# Replacements in a nanobody against a LytTR-type domain

The target is the HTH LytTR-type domain-containing protein from Runella sp.

Target sequence: MIALTQPNLPAFTQLSLLGGHVRIDFCDIVFIEGQGNYTKFHTREGQRILTSKSLSFYRETLPAEFLRVHKSYFVNSLFIKALDKEVVLLTNEVSIPVSRRRRREIKLQTSLQKI

Starting nanobody, numbered sequentially along the chain: QVQLVESGGGLVQAGGSLRLSCAVSGRTSSDDSVGWFRQAPGKEREFVATIALLNDYTLYADSVKGRFTISRDTAKNMVFLQMNSLKIEDTALYYCAVSRELIYDAPPGPSVFDYWGQGTQVTVSS

Co-folded model of the target and the binder:
Amino acid sequence: MIALTQPNLPAFTQLSLLGGHVRIDFCDIVFIEGQGNYTKFHTREGQRILTSKSLSFYRETLPAEFLRVHKSYFVNSLFIKALDKEVVLLTNEVSIPVSRRRRREIKLQTSLQKI
Amino acid sequence: QVQLVESGGGLVQAGGSLRLSCAVSGRTSSDDSVGWFRQAPGKEREFVATIALLNDYTLYADSVKGRFTISRDTAKNMVFLQMNSLKIEDTALYYCAVSRELIYDAPPGPSVFDYWGQGTQVTVSS
Repeated sequence: MIALTQPNLPAFTQLSLLGGHVRIDFCDIVFIEGQGNYTKFHTREGQRILTSKSLSFYRETLPAEFLRVHKSYFVNSLFIKALDKEVVLLTNEVSIPVSRRRRREIKLQTSLQKI
Repeated sequence: QVQLVESGGGLVQAGGSLRLSCAVSGRTSSDDSVGWFRQAPGKEREFVATIALLNDYTLYADSVKGRFTISRDTAKNMVFLQMNSLKIEDTALYYCAVSRELIYDAPPGPSVFDYWGQGTQVTVSS
């Protein structure tokens, strides 16, 4: 399959790569990792998808569910299992570091979702 | 814990063809990508081609598009680089490499790949 997406979703709910030849539903992305000039997308099925754009390139286009928890990470709030002082534990058992600067913001958003 | 062995290099006249093979052993996944890189003396390692194993999506360096084809044999865990219309500037040591990422976007640099073979020499003569 060229696309990693559900066929019924609108195009703006998807990350499109290579002019639309590869599409990934945002709801299938668990977290996003920046590494130098690359960005890695980690999917619910355990796939690691690399793009040649930096993390900051995606900041303006990511849906609101994606929280910037660290200079190198966005996490999809739909997959947050627990929040600790120093990490966010995700439903796939991955722990993502949380920077001191961003810790307060994540607590507010996580509390609102738990209500 | 991935091992890579390249073969099929040799001496060939300009305009000729050669097929490189990469035997991939150890723990691999359909979520991986396999690539070919090359390095001429005194130059940096340069991207040639990749294939994403999930869906066989391929990327090529501009310098080889239309001349080189990457492919694989899933049953034998082999990856190939068919090189046609060879030029003197294609002379290099060719490396096979594995990345744990699916690569669909623009050509990756060597830092994206964690496992490398020892290389096979391709020499193109006039």

All structures and binding effects here are computed predictions, not experimental measurements.

## Y104M and D105Q

Q: In which direction, if any, does predicted binding change for the nanobody's Y104M, D105Q mutant?

A: Predicted binding deteriorates, so the starting design stays. In the binder's CDR3 loop, Tyr104 rests against the target's hydrophobic Leu18, Val22 and Ile49, while Asp105 touches target Thr51 and hydrogen-bonds to Ser52. The mutant cannot be placed reliably on the target, and neither replacement can be blamed individually.

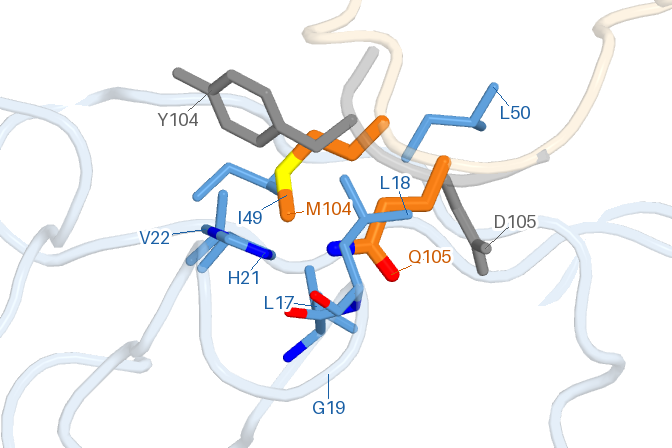
Y104M and D105Q overlaid on the earlier pose, with old side chains gray, new ones orange and target residues, including Leu18, Val22 and Ile49, blue. Each close-up shows one of several predicted models, with close polar atoms joined by dashes; a bond that most other predictions lack is treated as absent in the text.

## D105W

Q: Should D105W be expected to bind worse than the starting design?

A: Yes, it is predicted to bind worse and is dropped. Its modelled position is uncertain, but a bulky indole is plausibly a poor substitute for the small carboxylate that accepts hydrogen bonds from target Ser52.

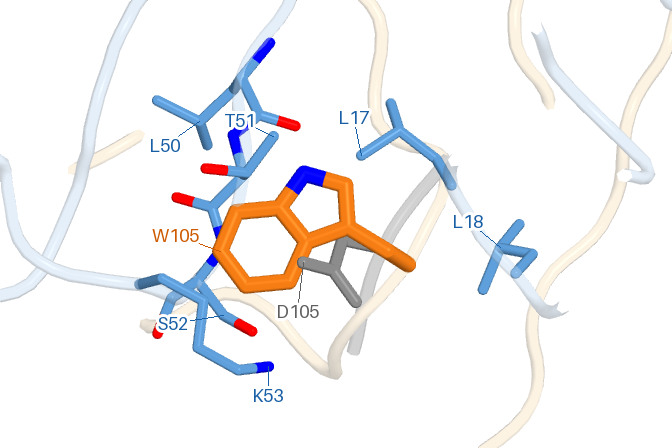
D105W overlaid on the earlier pose, near target Thr51, Ser52 and Lys53.

## L102Y

Q: Assume L102Y is introduced. Is binding predicted to drop?

A: Yes, it is predicted to drop, so leucine stays. Binder Leu102, in CDR3, pairs its backbone with target Arg48 and Leu50 and lies against Gln47 and Ile49. Tyrosine may be too large here, though no dependable structure shows this.

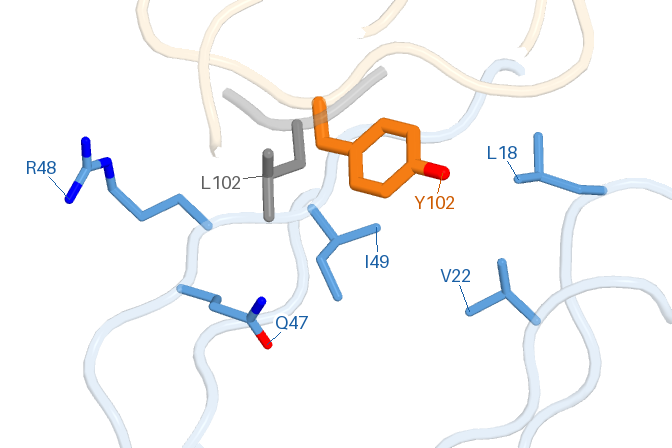
L102Y with target Gln47, Arg48 and Ile49.

## N55M

Q: Is the N55M mutant predicted to bind more tightly than the starting design?

A: No, predicted binding is essentially unchanged, and asparagine stays. In CDR2, Asn55 has no lasting contact with the target. Methionine reaches target Ala3 and Leu4, and binder Leu54 meets target Ile2. This end of the target may be too mobile to reward contact.

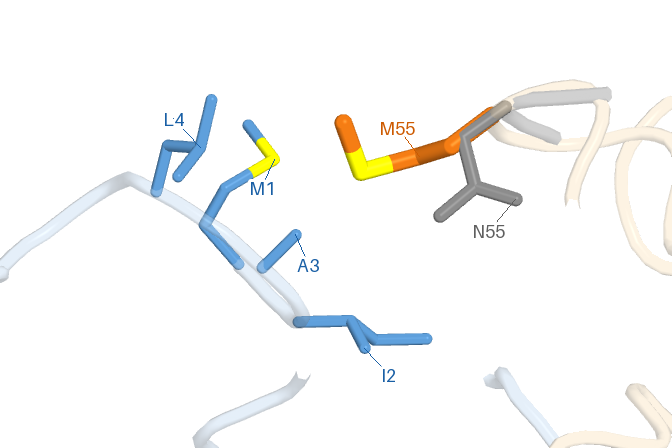
N55M with target Met1, Ile2, Ala3 and Leu4.

## Y57D

Q: For the Y57D mutant, what is the direction of any predicted change in binding?

A: Predicted binding improves, making this the best design so far. Aspartate keeps this CDR2 position's contact with target Leu18 and adds a hydrogen bond to His21, while binder Tyr104 gains target Leu17. A short hydrogen-bond acceptor probably suits the histidine better than a large ring does.

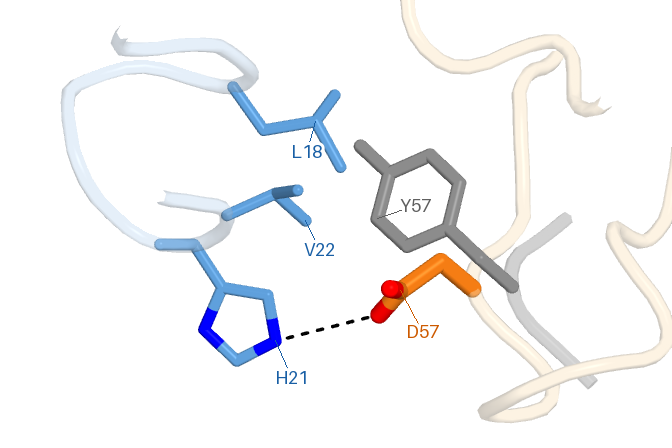
Y57D with target Leu18, His21 and Val22.

## E101W

Q: Should adding E101W make predicted binding worse than in the best design so far?

A: No, it is expected to bind better, and E101W joins Y57D. In CDR3, Glu101 forms a salt bridge with target Lys40 and touches Arg48 and Leu50. Tryptophan touches all three, plus His42 and Ile49. Covering more of the target's strands apparently outweighs losing the salt bridge, binder Leu102's contact with target Gln47, and binder Asp105's bond to the target Ser52 side chain.

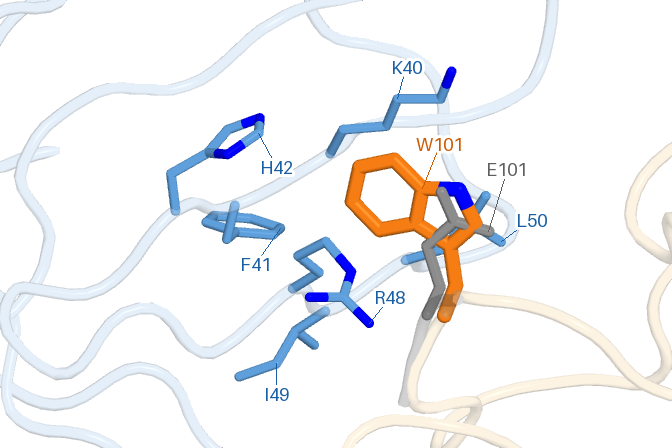
E101W with target Lys40, His42, Arg48, Ile49 and Leu50.

## A106I

Q: Suppose A106I is added. Is binding predicted to fall?

A: No, it is predicted to stay level, and alanine remains. Either residue hydrogen-bonds to target Ser52 through its own backbone, which may explain the tolerance. Nearby CDR3 contacts with target Tyr38 and Leu50 rearrange without net benefit.

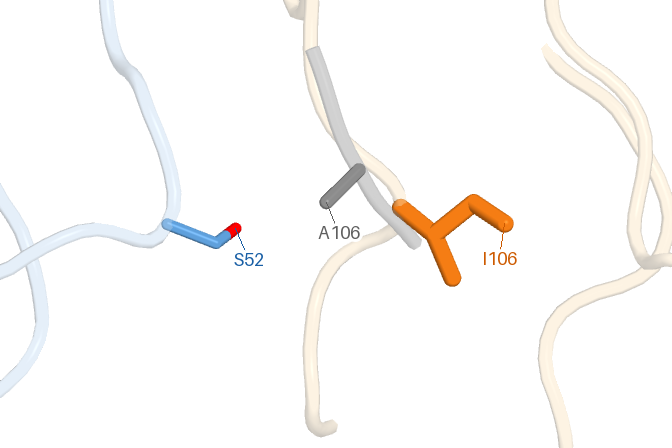
A106I with target Ser52.

## D57K and P107I

Q: Is the D57K, P107I mutant predicted to bind more tightly than the best design so far?

A: No, predicted binding is far weaker, and both are discarded. Binder Lys57 touches target Leu18 and Val22 but lacks aspartate's hydrogen bond to His21. Binder residue 107 only grazes target Ser52 in either form. The charge reversal is a plausible cause, but removing proline could also loosen CDR3, and this mutant cannot separate the two.

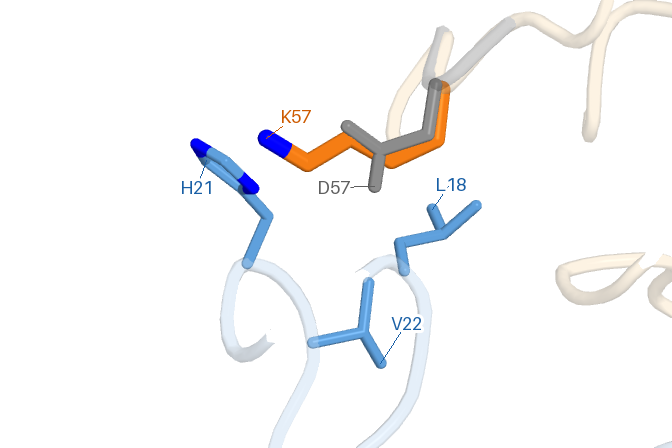
D57K with target Leu18, His21 and Val22.

## R100Q

Q: Which way, if at all, does R100Q move predicted binding?

A: Predicted binding is about the same, and the replacement is not adopted. This CDR3 residue hydrogen-bonds to target Arg48 through its backbone, which glutamine supplies just as arginine does.

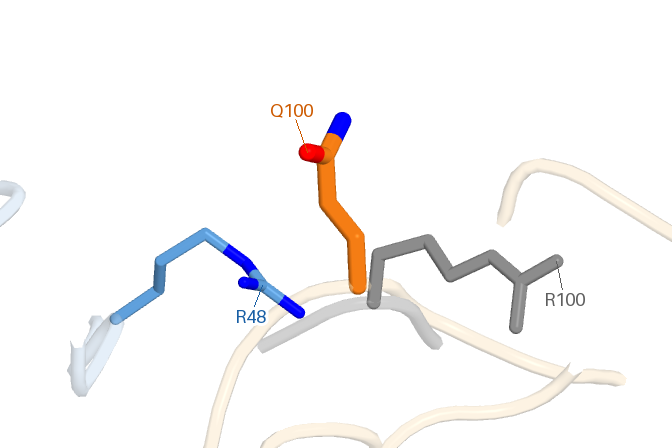
R100Q with target Arg48.

## L102Q

Q: Would L102Q be expected to bind worse than the best design so far?

A: Yes, predicted binding is worse, so leucine stays. Glutamine preserves the backbone pairing with target Arg48 and Leu50 and the contact with Ile49, but a polar amide is probably a poorer partner for isoleucine. Among other shifts, binder Asp105 loses its bond to the target Ser52 backbone. Together with L102Y, this suggests that both size and hydrophobicity matter here.

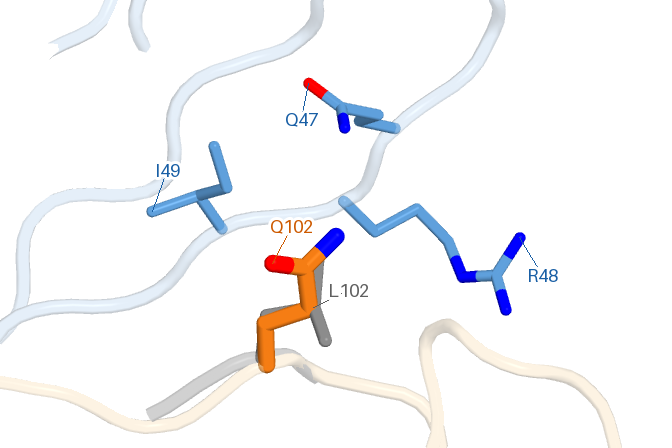
L102Q with target Gln47, Arg48 and Ile49.

## D31N

Q: If D31N is introduced, is binding predicted to drop?

A: No, it is predicted to rise, and D31N is carried forward with Y57D and E101W. In CDR1, Asp31 simply leans on target Gln47, whereas asparagine hydrogen-bonds to the backbone of target Gly46. The likely advantage is that an amide can donate a hydrogen bond to a carbonyl, which a carboxylate cannot.

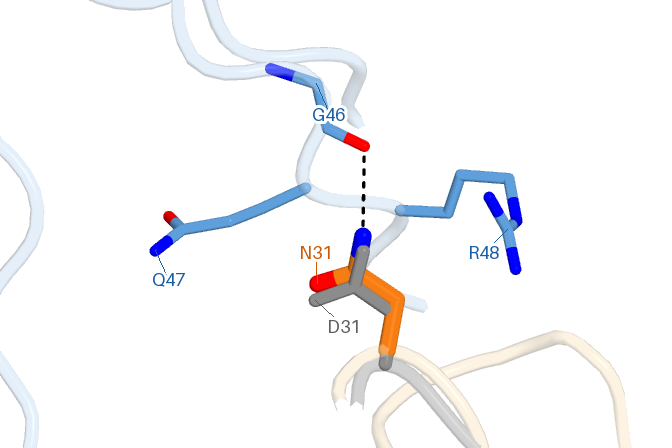
D31N with target Gly46, Gln47 and Arg48.

## R100Q on the D31N background

Q: With binder Asn31 in place, does R100Q give tighter predicted binding?

A: No, predicted binding is essentially unchanged, so the best design so far stands. The backbone bond to target Arg48 persists. Binder Asp57 loses its hydrogen bond to target His21 at no evident cost, so that bond may not wholly explain the benefit of Y57D.

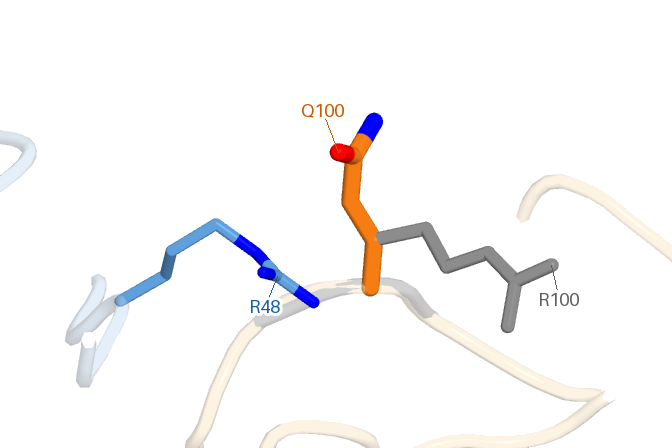
R100Q beside target Arg48.

## D57Y and R100Q

Q: How, if at all, does predicted binding change with D57Y and R100Q together?

A: Predicted binding deteriorates, and the mutant is set aside. Binder Tyr57 lies against target Leu18, His21 and Val22 without aspartate's hydrogen bond, while binder Gln100 keeps its backbone bond. Since R100Q alone is neutral on this background, D57Y is the likely cause. Touching more residues does not guarantee a better fit.

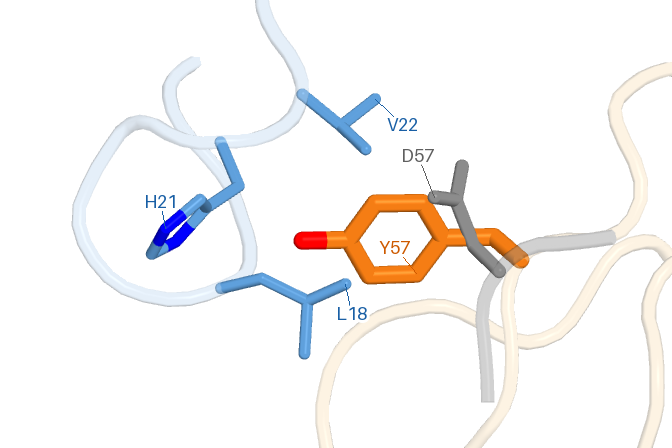
D57Y with target Leu18, His21 and Val22.

## Y104N

Q: Should Y104N be expected to bind worse than the best design so far?

A: Yes, it is predicted to bind far worse, so tyrosine stays. Binder Tyr104 covers target Leu17, Leu18, Val22 and Ile49. Asparagine touches target Leu17 and Thr51 and bonds to the backbones of Leu18 and Leu50, but leaves Val22 and Ile49. The nanobody shifts, losing its hydrogen bonds to target Gly46 and His21. The ring appears to be a hydrophobic anchor that new polar contacts cannot replace.

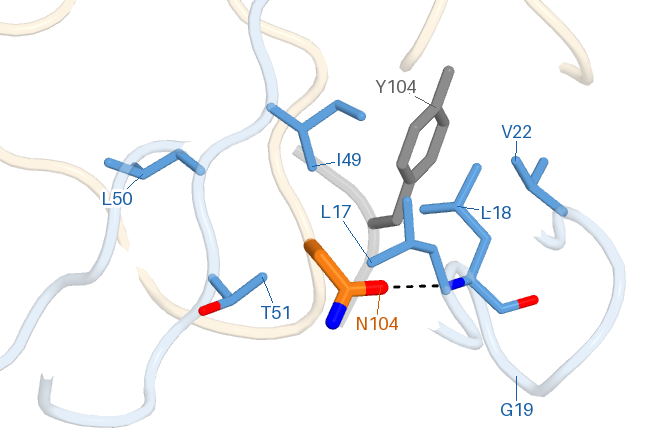
Y104N with target Leu17, Leu18, Val22, Ile49 and Thr51.

## R100Q and P108E

Q: Assume R100Q and P108E are introduced together. Is binding predicted to drop?

A: No, it is predicted to rise, and both are kept. In CDR3, Pro108 only brushes target Tyr38 and Ser52. Glutamate contacts and hydrogen-bonds to target Asn37, and its backbone takes over from binder Gly109 in bonding to target Tyr38. Binder Tyr104 also gains backbone pairing with target Leu50. R100Q leaves its own contact unchanged and is neutral alone, so the gain probably comes from P108E.

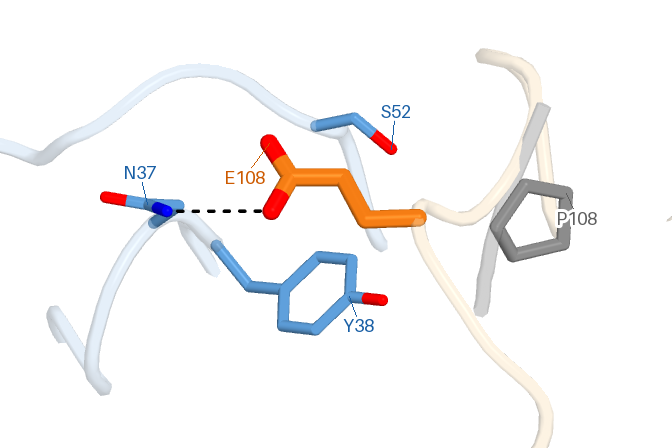
P108E near target Asn37, Tyr38 and Ser52, with the old binder overlaid on the new pose.

## W101H and E108P

Q: Is the W101H, E108P mutant predicted to bind more tightly than the best design so far?

A: No, predicted binding is far weaker, and neither is kept. The binder's smaller His101 retains target Lys40, Arg48 and Leu50 but loses His42 and Ile49. Binder Pro108 gives up the bonds to target Asn37 and Tyr38, although binder Gly109 recovers the latter. Both replacements plausibly contribute, in unknown proportions.

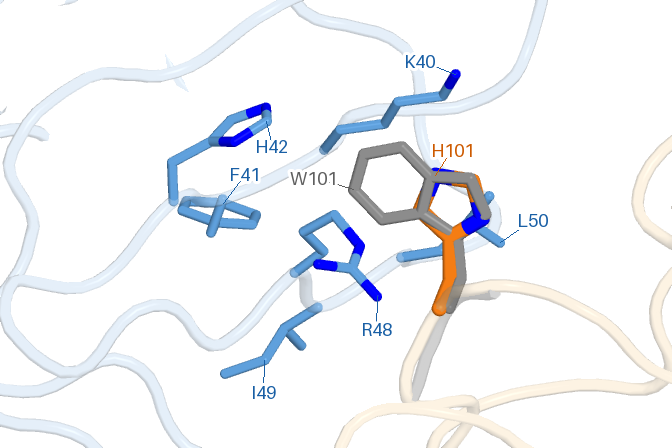
W101H with target Lys40, His42, Arg48, Ile49 and Leu50.

## The resulting design

The best design overall carries D31N, Y57D, R100Q, E101W and P108E. It is predicted to bind far better than the starting nanobody, with a confidently modelled interface.

Final sequence: QVQLVESGGGLVQAGGSLRLSCAVSGRTSSNDSVGWFRQAPGKEREFVATIALLNDDTLYADSVKGRFTISRDTAKNMVFLQMNSLKIEDTALYYCAVSQWLIYDAPEGPSVFDYWGQGTQVTVSS

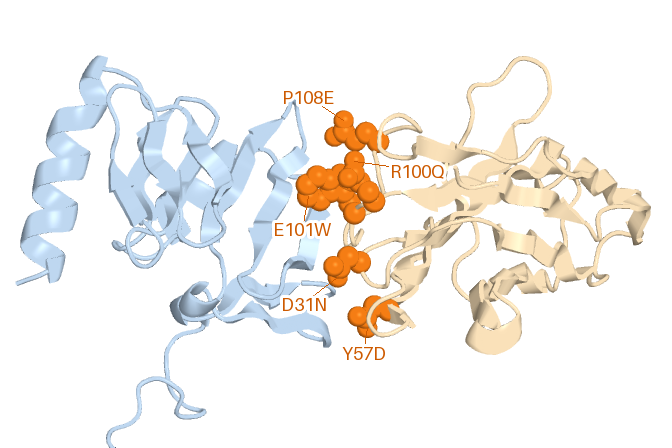
The final complex, with the target pale blue, the binder pale orange and side chains that differ from the start as orange spheres.

## What this target wants

The predictions favor a CDR3 that pairs its backbone with the target strand at Arg48 and Leu50. Along it, they favor a broad aromatic at binder position 101, a compact hydrophobic leucine at 102, and tyrosine at 104 against target Leu17, Leu18, Val22 and Ile49.

Around this core they favor polar binder residues: Asn31 for the target Gly46 backbone, Asp57 for target His21, Asp105 for target Ser52 and a salt bridge with Lys53, and Glu108 for target Asn37. Binder Asp32 forms a salt bridge with target Arg48, though its importance is untested.

The replacements tried at binder positions 55, 100 and 106 make little predicted difference. The predictions argue against a small polar residue at 104, tyrosine or glutamine at 102, tryptophan at 105, and tyrosine, or possibly lysine, at 57.